The binder covers a surface of the META domain-containing protein from Runella that is formed by several strands and their adjoining loops, one of them rich in glycine. The strands present hydrophobic side chains among charged and polar ones. All structures and effects on binding described here are a computer's predictions, presumably sensible guesses, and none has been measured.

Target sequence: MMQTMKIQGLIFALLIGVLGCKKKDVSTQMDRAWIMKQAVHIPQGGGGRTKVYERGQAGNLFNYDGFLLDLSNQNALQFTDIGQGGDRFDFTGKWRVDQNVRLVLFELNPEPTCSEGVDCAKEGIQFFIDKISDTELKINRLYVSDKTGNTVNEYTLIPK

Starting minibinder, 77 residues: SILKEIKNDLKEIEKIISRRIDQVYAEAEAAEASGEDTEESKEETYDELTFLFKLLLATIILKSIVIGLIKIEEANQ

This is the structural model for those sequences.
Amino acid sequence: MMQTMKIQGLIFALLIGVLGCKKKDVSTQMDRAWIMKQAVHIPQGGGGRTKVYERGQAGNLFNYDGFLLDLSNQNALQFTDIGQGGDRFDFTGKWRVDQNVRLVLFELNPEPTCSEGVDCAKEGIQFFIDKISDTELKINRLYVSDKTGNTVNEYTLIPK
Amino acid sequence: SILKEIKNDLKEIEKIISRRIDQVYAEAEAAEASGEDTEESKEETYDELTFLFKLLLATIILKSIVIGLIKIEEANQ
Repeated sequence: MMQTMKIQGLIFALLIGVLGCKKKDVSTQMDRAWIMKQAVHIPQGGGGRTKVYERGQAGNLFNYDGFLLDLSNQNALQFTDIGQGGDRFDFTGKWRVDQNVRLVLFELNPEPTCSEGVDCAKEGIQFFIDKISDTELKINRLYVSDKTGNTVNEYTLIPK
Repeated sequence: SILKEIKNDLKEIEKIISRRIDQVYAEAEAAEASGEDTEESKEETYDELTFLFKLLLATIILKSIVIGLIKIEEANQ
């Protein structure tokens, strides 16, 4: 009776430890190539959240088919950002995750531009990590994107 | 104008939140380097940073709304 409870307690502690570590170690879950599944923009001046892209649907307001966040190598980032009119911005560089909360793309080439008051060359392009699993990465761009008309951008990404 | 004052206040709020984010990162990194962090303290850091970044995003959205209102006000002059 007591030995069975000790073993069950150990198994439970191991499961909590493993699950806890996986929840807290997002960089190993992010180490793959990601493409856009859904994009939401919040336009300047209000107007609410607008779903501008859903993969596989016709009539999308923005064509994010070419969006790529290739995190499969921390020292060899490939990032394709998409702007108004389907403008394409291709970067190489590096990436890191800070405290499992913030994704930072840095040492970007060519040098990126960002919205007024943001020094992307110094600070990189930054995202809040809202959710990560084996099948989905949800991120929020931390500053408005000047490439999409100074919108607040919310991305739902899936593995390539 | 009142809208421009609100915009400037929101810029200052962004700076305050950003400085707190930097403080939390610095404290967490120091605790990791010294081996003083625990699973509980890591969860508290994650929760605080999550809250601070959500607050920062809300502040950015509010500032974006106010900028739009300033543009409407200026167009009506």

In the starting design, the binder's first helix meets the target around Asp98 and Gln99. The second helix runs from target Val101 across Phe128 and Leu142 to the glycine-rich loop that begins at Gln44. This design is the running best at the outset, and each variant is built on the running best and compared with it.

The first change is Lys54→Ile, on the binder's second helix, where the lysine rests against target Phe128. The variant ranks far worse. No reliable pose emerges for it, so the isoleucine's contacts cannot be read. Possibly a short, branched side chain cannot replace the lysine's flexible stem and charged tip. Lys54 stays.

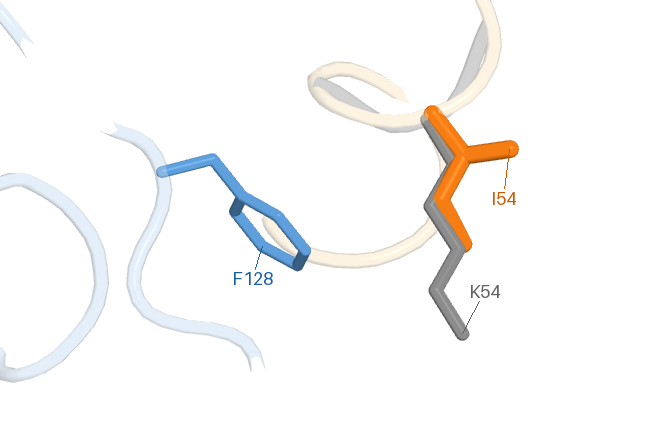
Lys54→Ile beside target Phe128, with the variant laid onto the earlier design's pose, the old side chain in gray, the new one in orange and the target residue in blue. Dashes in these pictures mark polar contacts in a single prediction; some don't hold up in repeat predictions, and the text doesn't count them.

Binder Phe53 lies among target Val101, Arg102, Phe128 and Leu142. With Phe53→Leu, the ranking is about the same. Leucine reaches the same target residues, while on the first helix Tyr25 loses touch with target Arg102 and Ala28 settles against target Gln99. This patch seems to accept an aliphatic side chain as readily as a ring. The running best keeps Phe53.

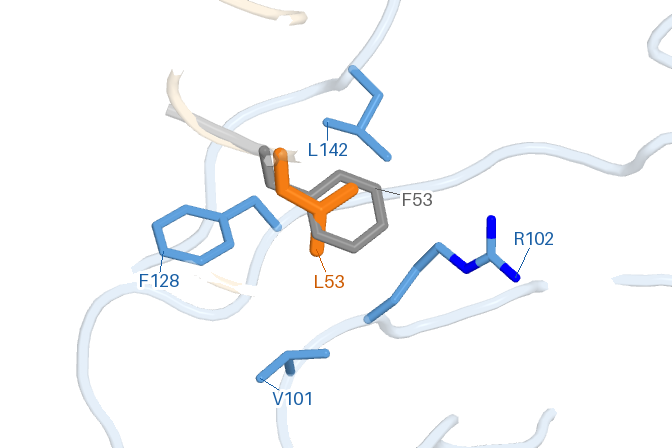
Phe53→Leu among target Val101, Arg102, Phe128 and Leu142.

Thr45→Gly removes a second-helix side chain that only grazes target Gln99. The modelled interaction gets weaker. Glycine makes no lasting contact with the target, although farther along the helix Ile65 comes against target Gly45. So little direct contact is lost that the cause may lie in glycine's flexibility, which tends to destabilize helices. The change is dropped.

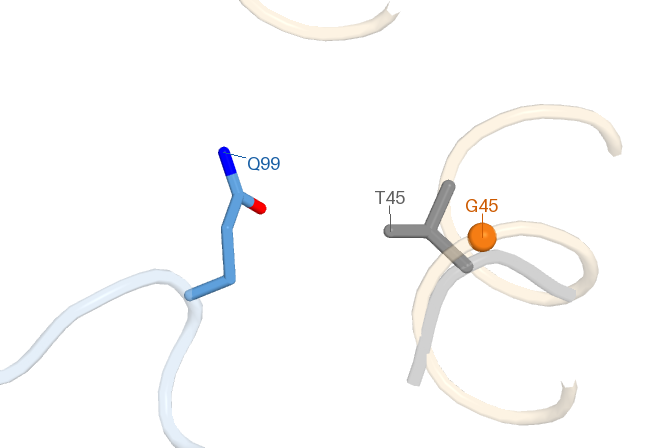
Thr45→Gly near target Gln99.

On the binder's first helix, Ala28→Tyr puts a large ring in place of a methyl group that brushes target Gln99. The variant ranks level with the running best. Tyrosine now leans on Gln99, while binder Ser64 loses its contact with target Gln44. Covering more of the polar Gln99 side chain apparently brings no net benefit, and Ala28 remains.

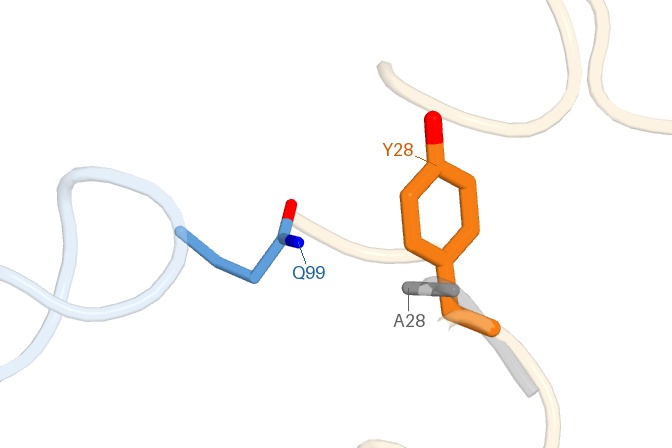
Ala28→Tyr beside target Gln99.

One turn along, binder Glu32 forms a hydrogen bond to the same target glutamine. Glu32→Phe leaves the modelled interaction essentially unchanged. The bond disappears and phenylalanine finds no consistent partner, which suggests that the bond is worth little, as is common where water can compete for it. The change is not carried forward.

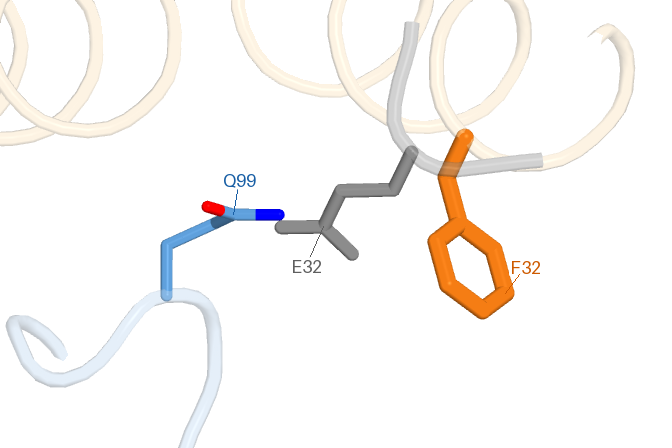
Glu32→Phe with target Gln99.

Tyr46→Ala trims a second-helix residue whose ring sits against target Asn100 and Val101. This variant ranks far higher and becomes the running best. Alanine itself only skims target Gln99 and Val101, but the whole binder shifts. Its Ile60 now meets target Val152, its Ile61 reaches target Arg49, and the backbone hydrogen bond from its Ser64 moves from target Gly45 to Gly47. In exchange, binder Phe53 leaves target Arg102 and Ser64 leaves target Gln44. A likely reading is that the bulky tyrosine holds the helix out of a better position.

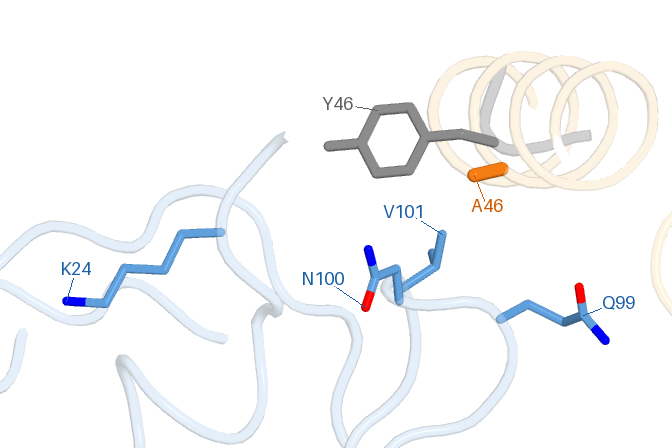
Tyr46→Ala with target Lys24, Gln99, Asn100 and Val101.

With Ala46 in place, Gly68→Gln adds a side chain where the binder lightly touches target Gly46 and Gly47. The ranking hardly moves. Glutamine makes fuller contact with both glycines, but a flexible polar side chain lying on a loop probably buries too little to matter. Gly68 is retained.

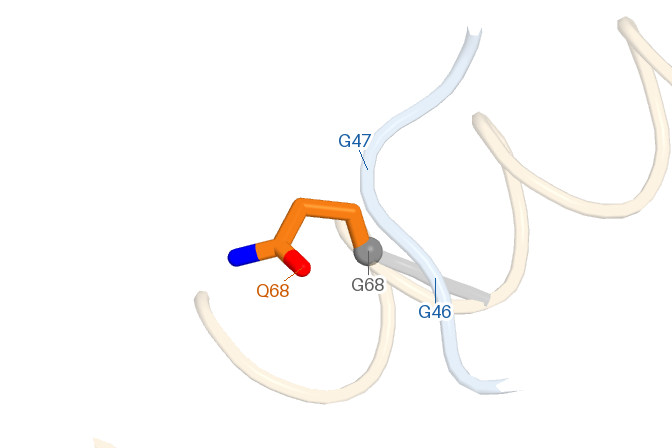
Gly68→Gln at target Gly46 and Gly47, with the old binder laid onto the new pose.

Ala28→Gly takes away the binder methyl group at the edge of target Gln99. The variant ranks neither better nor worse. Glycine keeps a glancing contact with Gln99, and binder Thr45 ceases to rest on that residue. Since both tyrosine and glycine are tolerated, size seems unimportant at position 28, and the alanine stays.

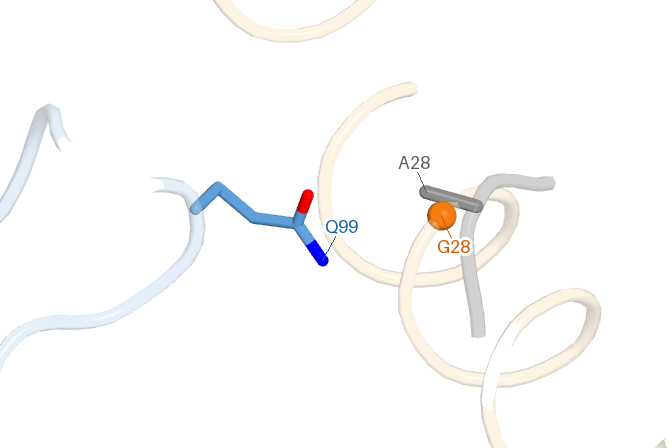
Ala28→Gly next to target Gln99.

Binder Ile67 lies along target Gly45 and Gly46. After Ile67→Arg, the modelled interaction is about as strong as before. Arginine gives up those contacts and donates a hydrogen bond to the backbone of target Gln44, plausibly an even trade on a loop that offers exposed backbone. The running best keeps the isoleucine.

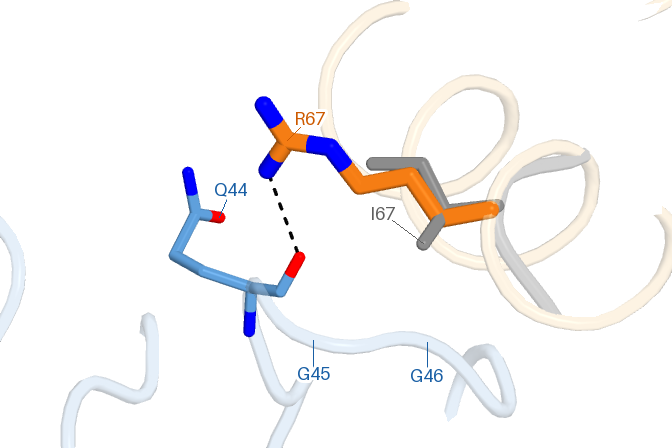
Ile67→Arg alongside target Gln44, Gly45 and Gly46.

Ser64→Thr adds a methyl group to a binder serine that hydrogen-bonds to the backbone of target Pro43, Gly47 and Gly48, and whose own backbone also bonds to Gly47. The variant ranks lower. Threonine rests against target Gln44 with none of those bonds, and the pose shifts, parting binder Ile60 from target Val152 and binder Ile61 from target Arg49. The hydroxyl is still present, so the likely trouble is that a branched side chain does not fit as closely into the loop. Ser64 stays.

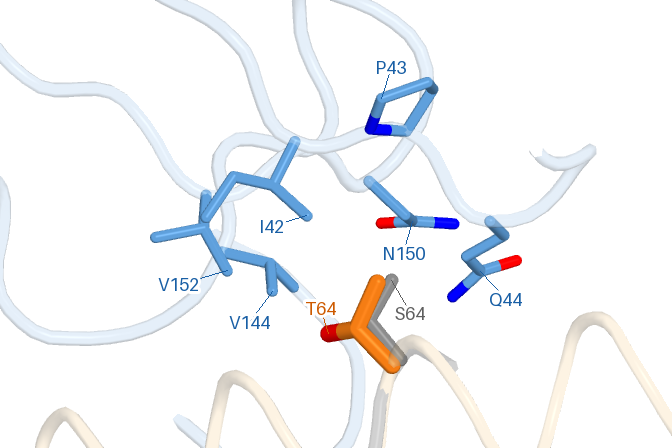
Ser64→Thr with target Ile42, Pro43, Gln44, Val144, Asn150 and Val152, the old binder laid onto the new pose.

The neighboring binder residue, Ile65, has only marginal contact with target Gly48. Ile65→Asn makes no appreciable difference to the ranking. Asparagine is similarly peripheral, just reaching target Gly47 and Gly48, which may be why polarity matters little here. The change is set aside.

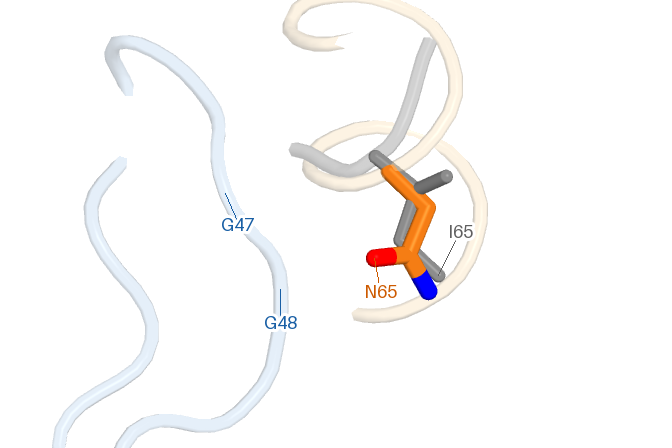
Ile65→Asn near target Gly47 and Gly48.

In the middle of the second helix, Leu56→Phe enlarges a side chain that sits against target Leu142. The modelled interaction holds steady. Despite its size, phenylalanine makes only faint contact with Leu142, so close packing from this position appears dispensable. Leu56 is kept.

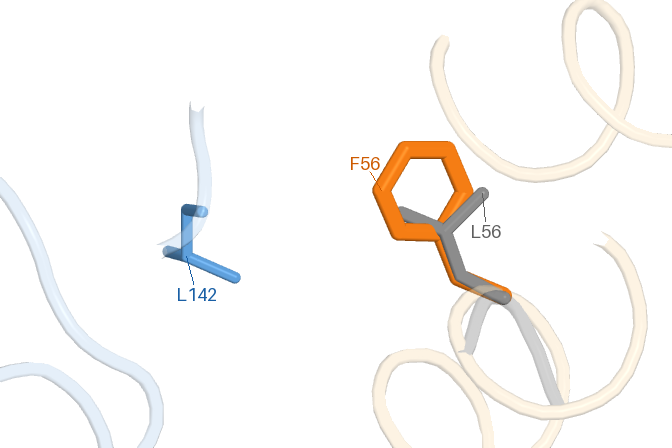
Leu56→Phe beside target Leu142.

Ala46→Leu places a larger aliphatic group where the binder's alanine skims target Gln99 and Val101. The modelled interaction gets much weaker. Leucine only grazes target Gln99, Asn100 and Val101, and features of the starting pose return: binder Phe53 meets target Arg102, and the backbone of binder Ser64 bonds to target Gly45. Binder Ile60 and Ile61 lose target Val152 and Arg49, respectively. Leucine and tyrosine both fare much worse than alanine, which points to bulk as the problem, aromatic or not. Ala46 remains.

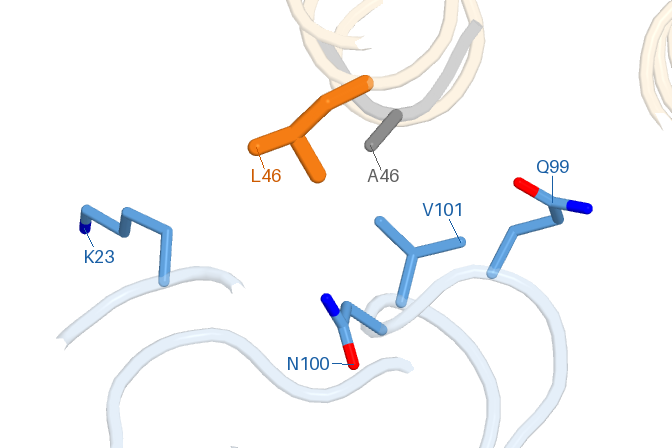
Ala46→Leu with target Lys23, Gln99, Asn100 and Val101.

Binder Thr50 touches target Phe128, and Thr50→Asn exchanges it for another modest polar residue. The two designs rank about equally. Asparagine preserves the Phe128 contact, while binder Leu57 gains target Glu154 and binder Thr45 slips off target Gln99. Either side chain seems adequate beside the ring, and the threonine is retained.

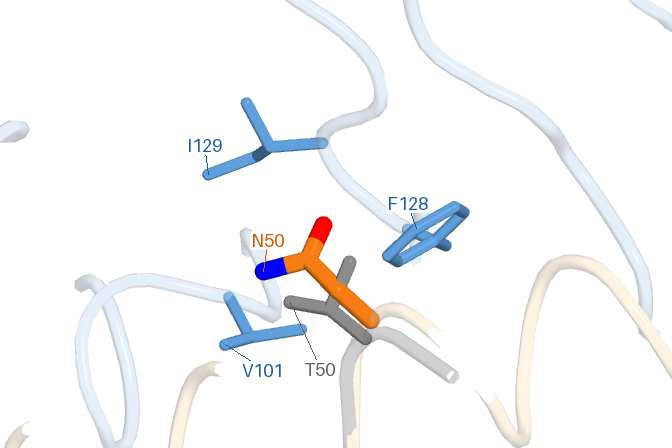
Thr50→Asn with target Val101, Phe128 and Ile129.

Tyr25→Phe removes the hydroxyl from a first-helix ring that lies against target Asp98, Gln99 and Arg102. The variant ranks better, and Phe25 joins Ala46 in the running best. Phenylalanine keeps those contacts and adds target Val101, while binder Leu57 picks up target Glu154. The tyrosine's starting hydrogen bond to the Asp98 backbone is already absent in the Ala46 design. Removing the hydroxyl may therefore spare the cost of burying an unpaired polar group and let the ring settle toward the valine.

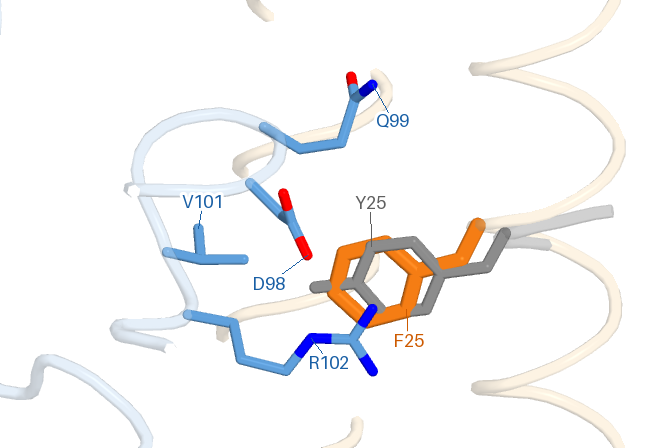
Tyr25→Phe among target Asp98, Gln99, Val101 and Arg102.

Phe25→Val replaces that ring, which spans target Asp98, Gln99, Val101 and Arg102, with a short branched group. The result ranks far lower. Valine reaches only Asp98 and Gln99, and the binder moves. Its Asp22 gains a salt bridge with target Arg102, but its Lys54 loses one with target Asp130, and its Leu57 and Ile60 lose target Glu154 and Val152. Hydrophobicity alone seems insufficient here, and the reach of a ring probably helps hold the pose. Phe25 stays.

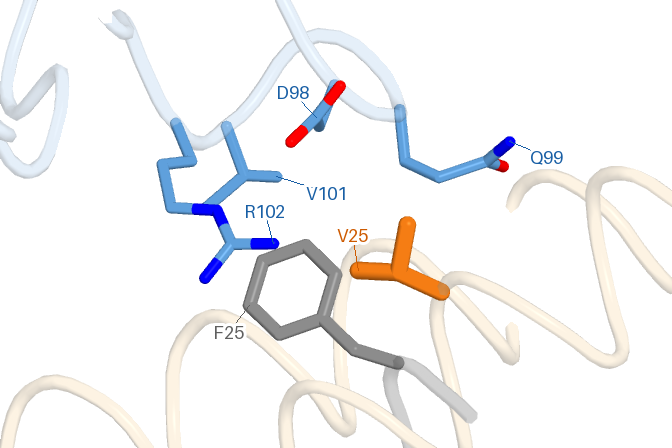
Phe25→Val with target Asp98, Gln99, Val101 and Arg102.

The best design overall carries Tyr25→Phe/Tyr46→Ala. It ranks far better than the start, and its interface is predicted with confidence.

Final sequence: SILKEIKNDLKEIEKIISRRIDQVFAEAEAAEASGEDTEESKEETADELTFLFKLLLATIILKSIVIGLIKIEEANQ

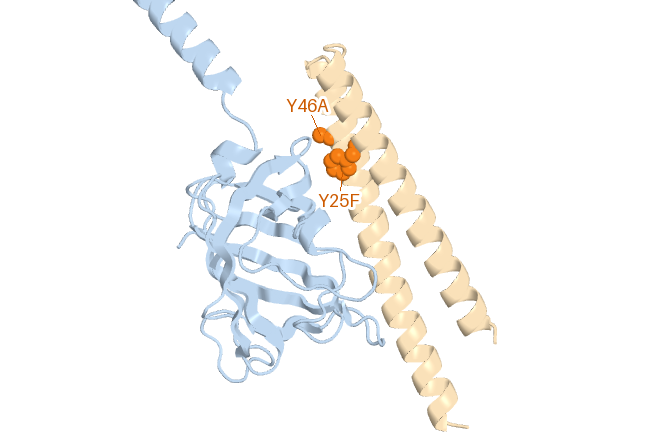
The whole final complex, with the target in pale blue, the binder in pale orange and the side chains that differ from the start as orange spheres.

Against this target, the predictions favor a helix laid across the strands with a small residue at binder position 46, where alanine far outranks tyrosine and leucine. On the neighboring helix, position 25 does best with an aromatic ring against target Asp98, Gln99, Val101 and Arg102, phenylalanine being preferred to tyrosine. At binder position 64, serine is favored, apparently for its hydrogen bonds to the backbone of the glycine-rich loop. Lysine is worth keeping at position 54, where in the final design it lies on target Phe128 and pairs with target Asp130.

Hydrophobic binder residues fill the middle of the modelled interface. Phe53 covers target Phe128 and Leu142, and leucine serves equally there in the starting design. Binder Leu57, Ile60 and Ile61 meet target Leu142, Val152 and Ile42, respectively, though no variant tests them. Binder positions 28, 32, 50, 56, 65, 67 and 68 tolerate the changes tried without gaining from them. What the predictions argue against is bulk at 46, a short side chain such as valine at 25, threonine's branch at 64, isoleucine in place of the lysine at 54, and glycine within the helix at 45.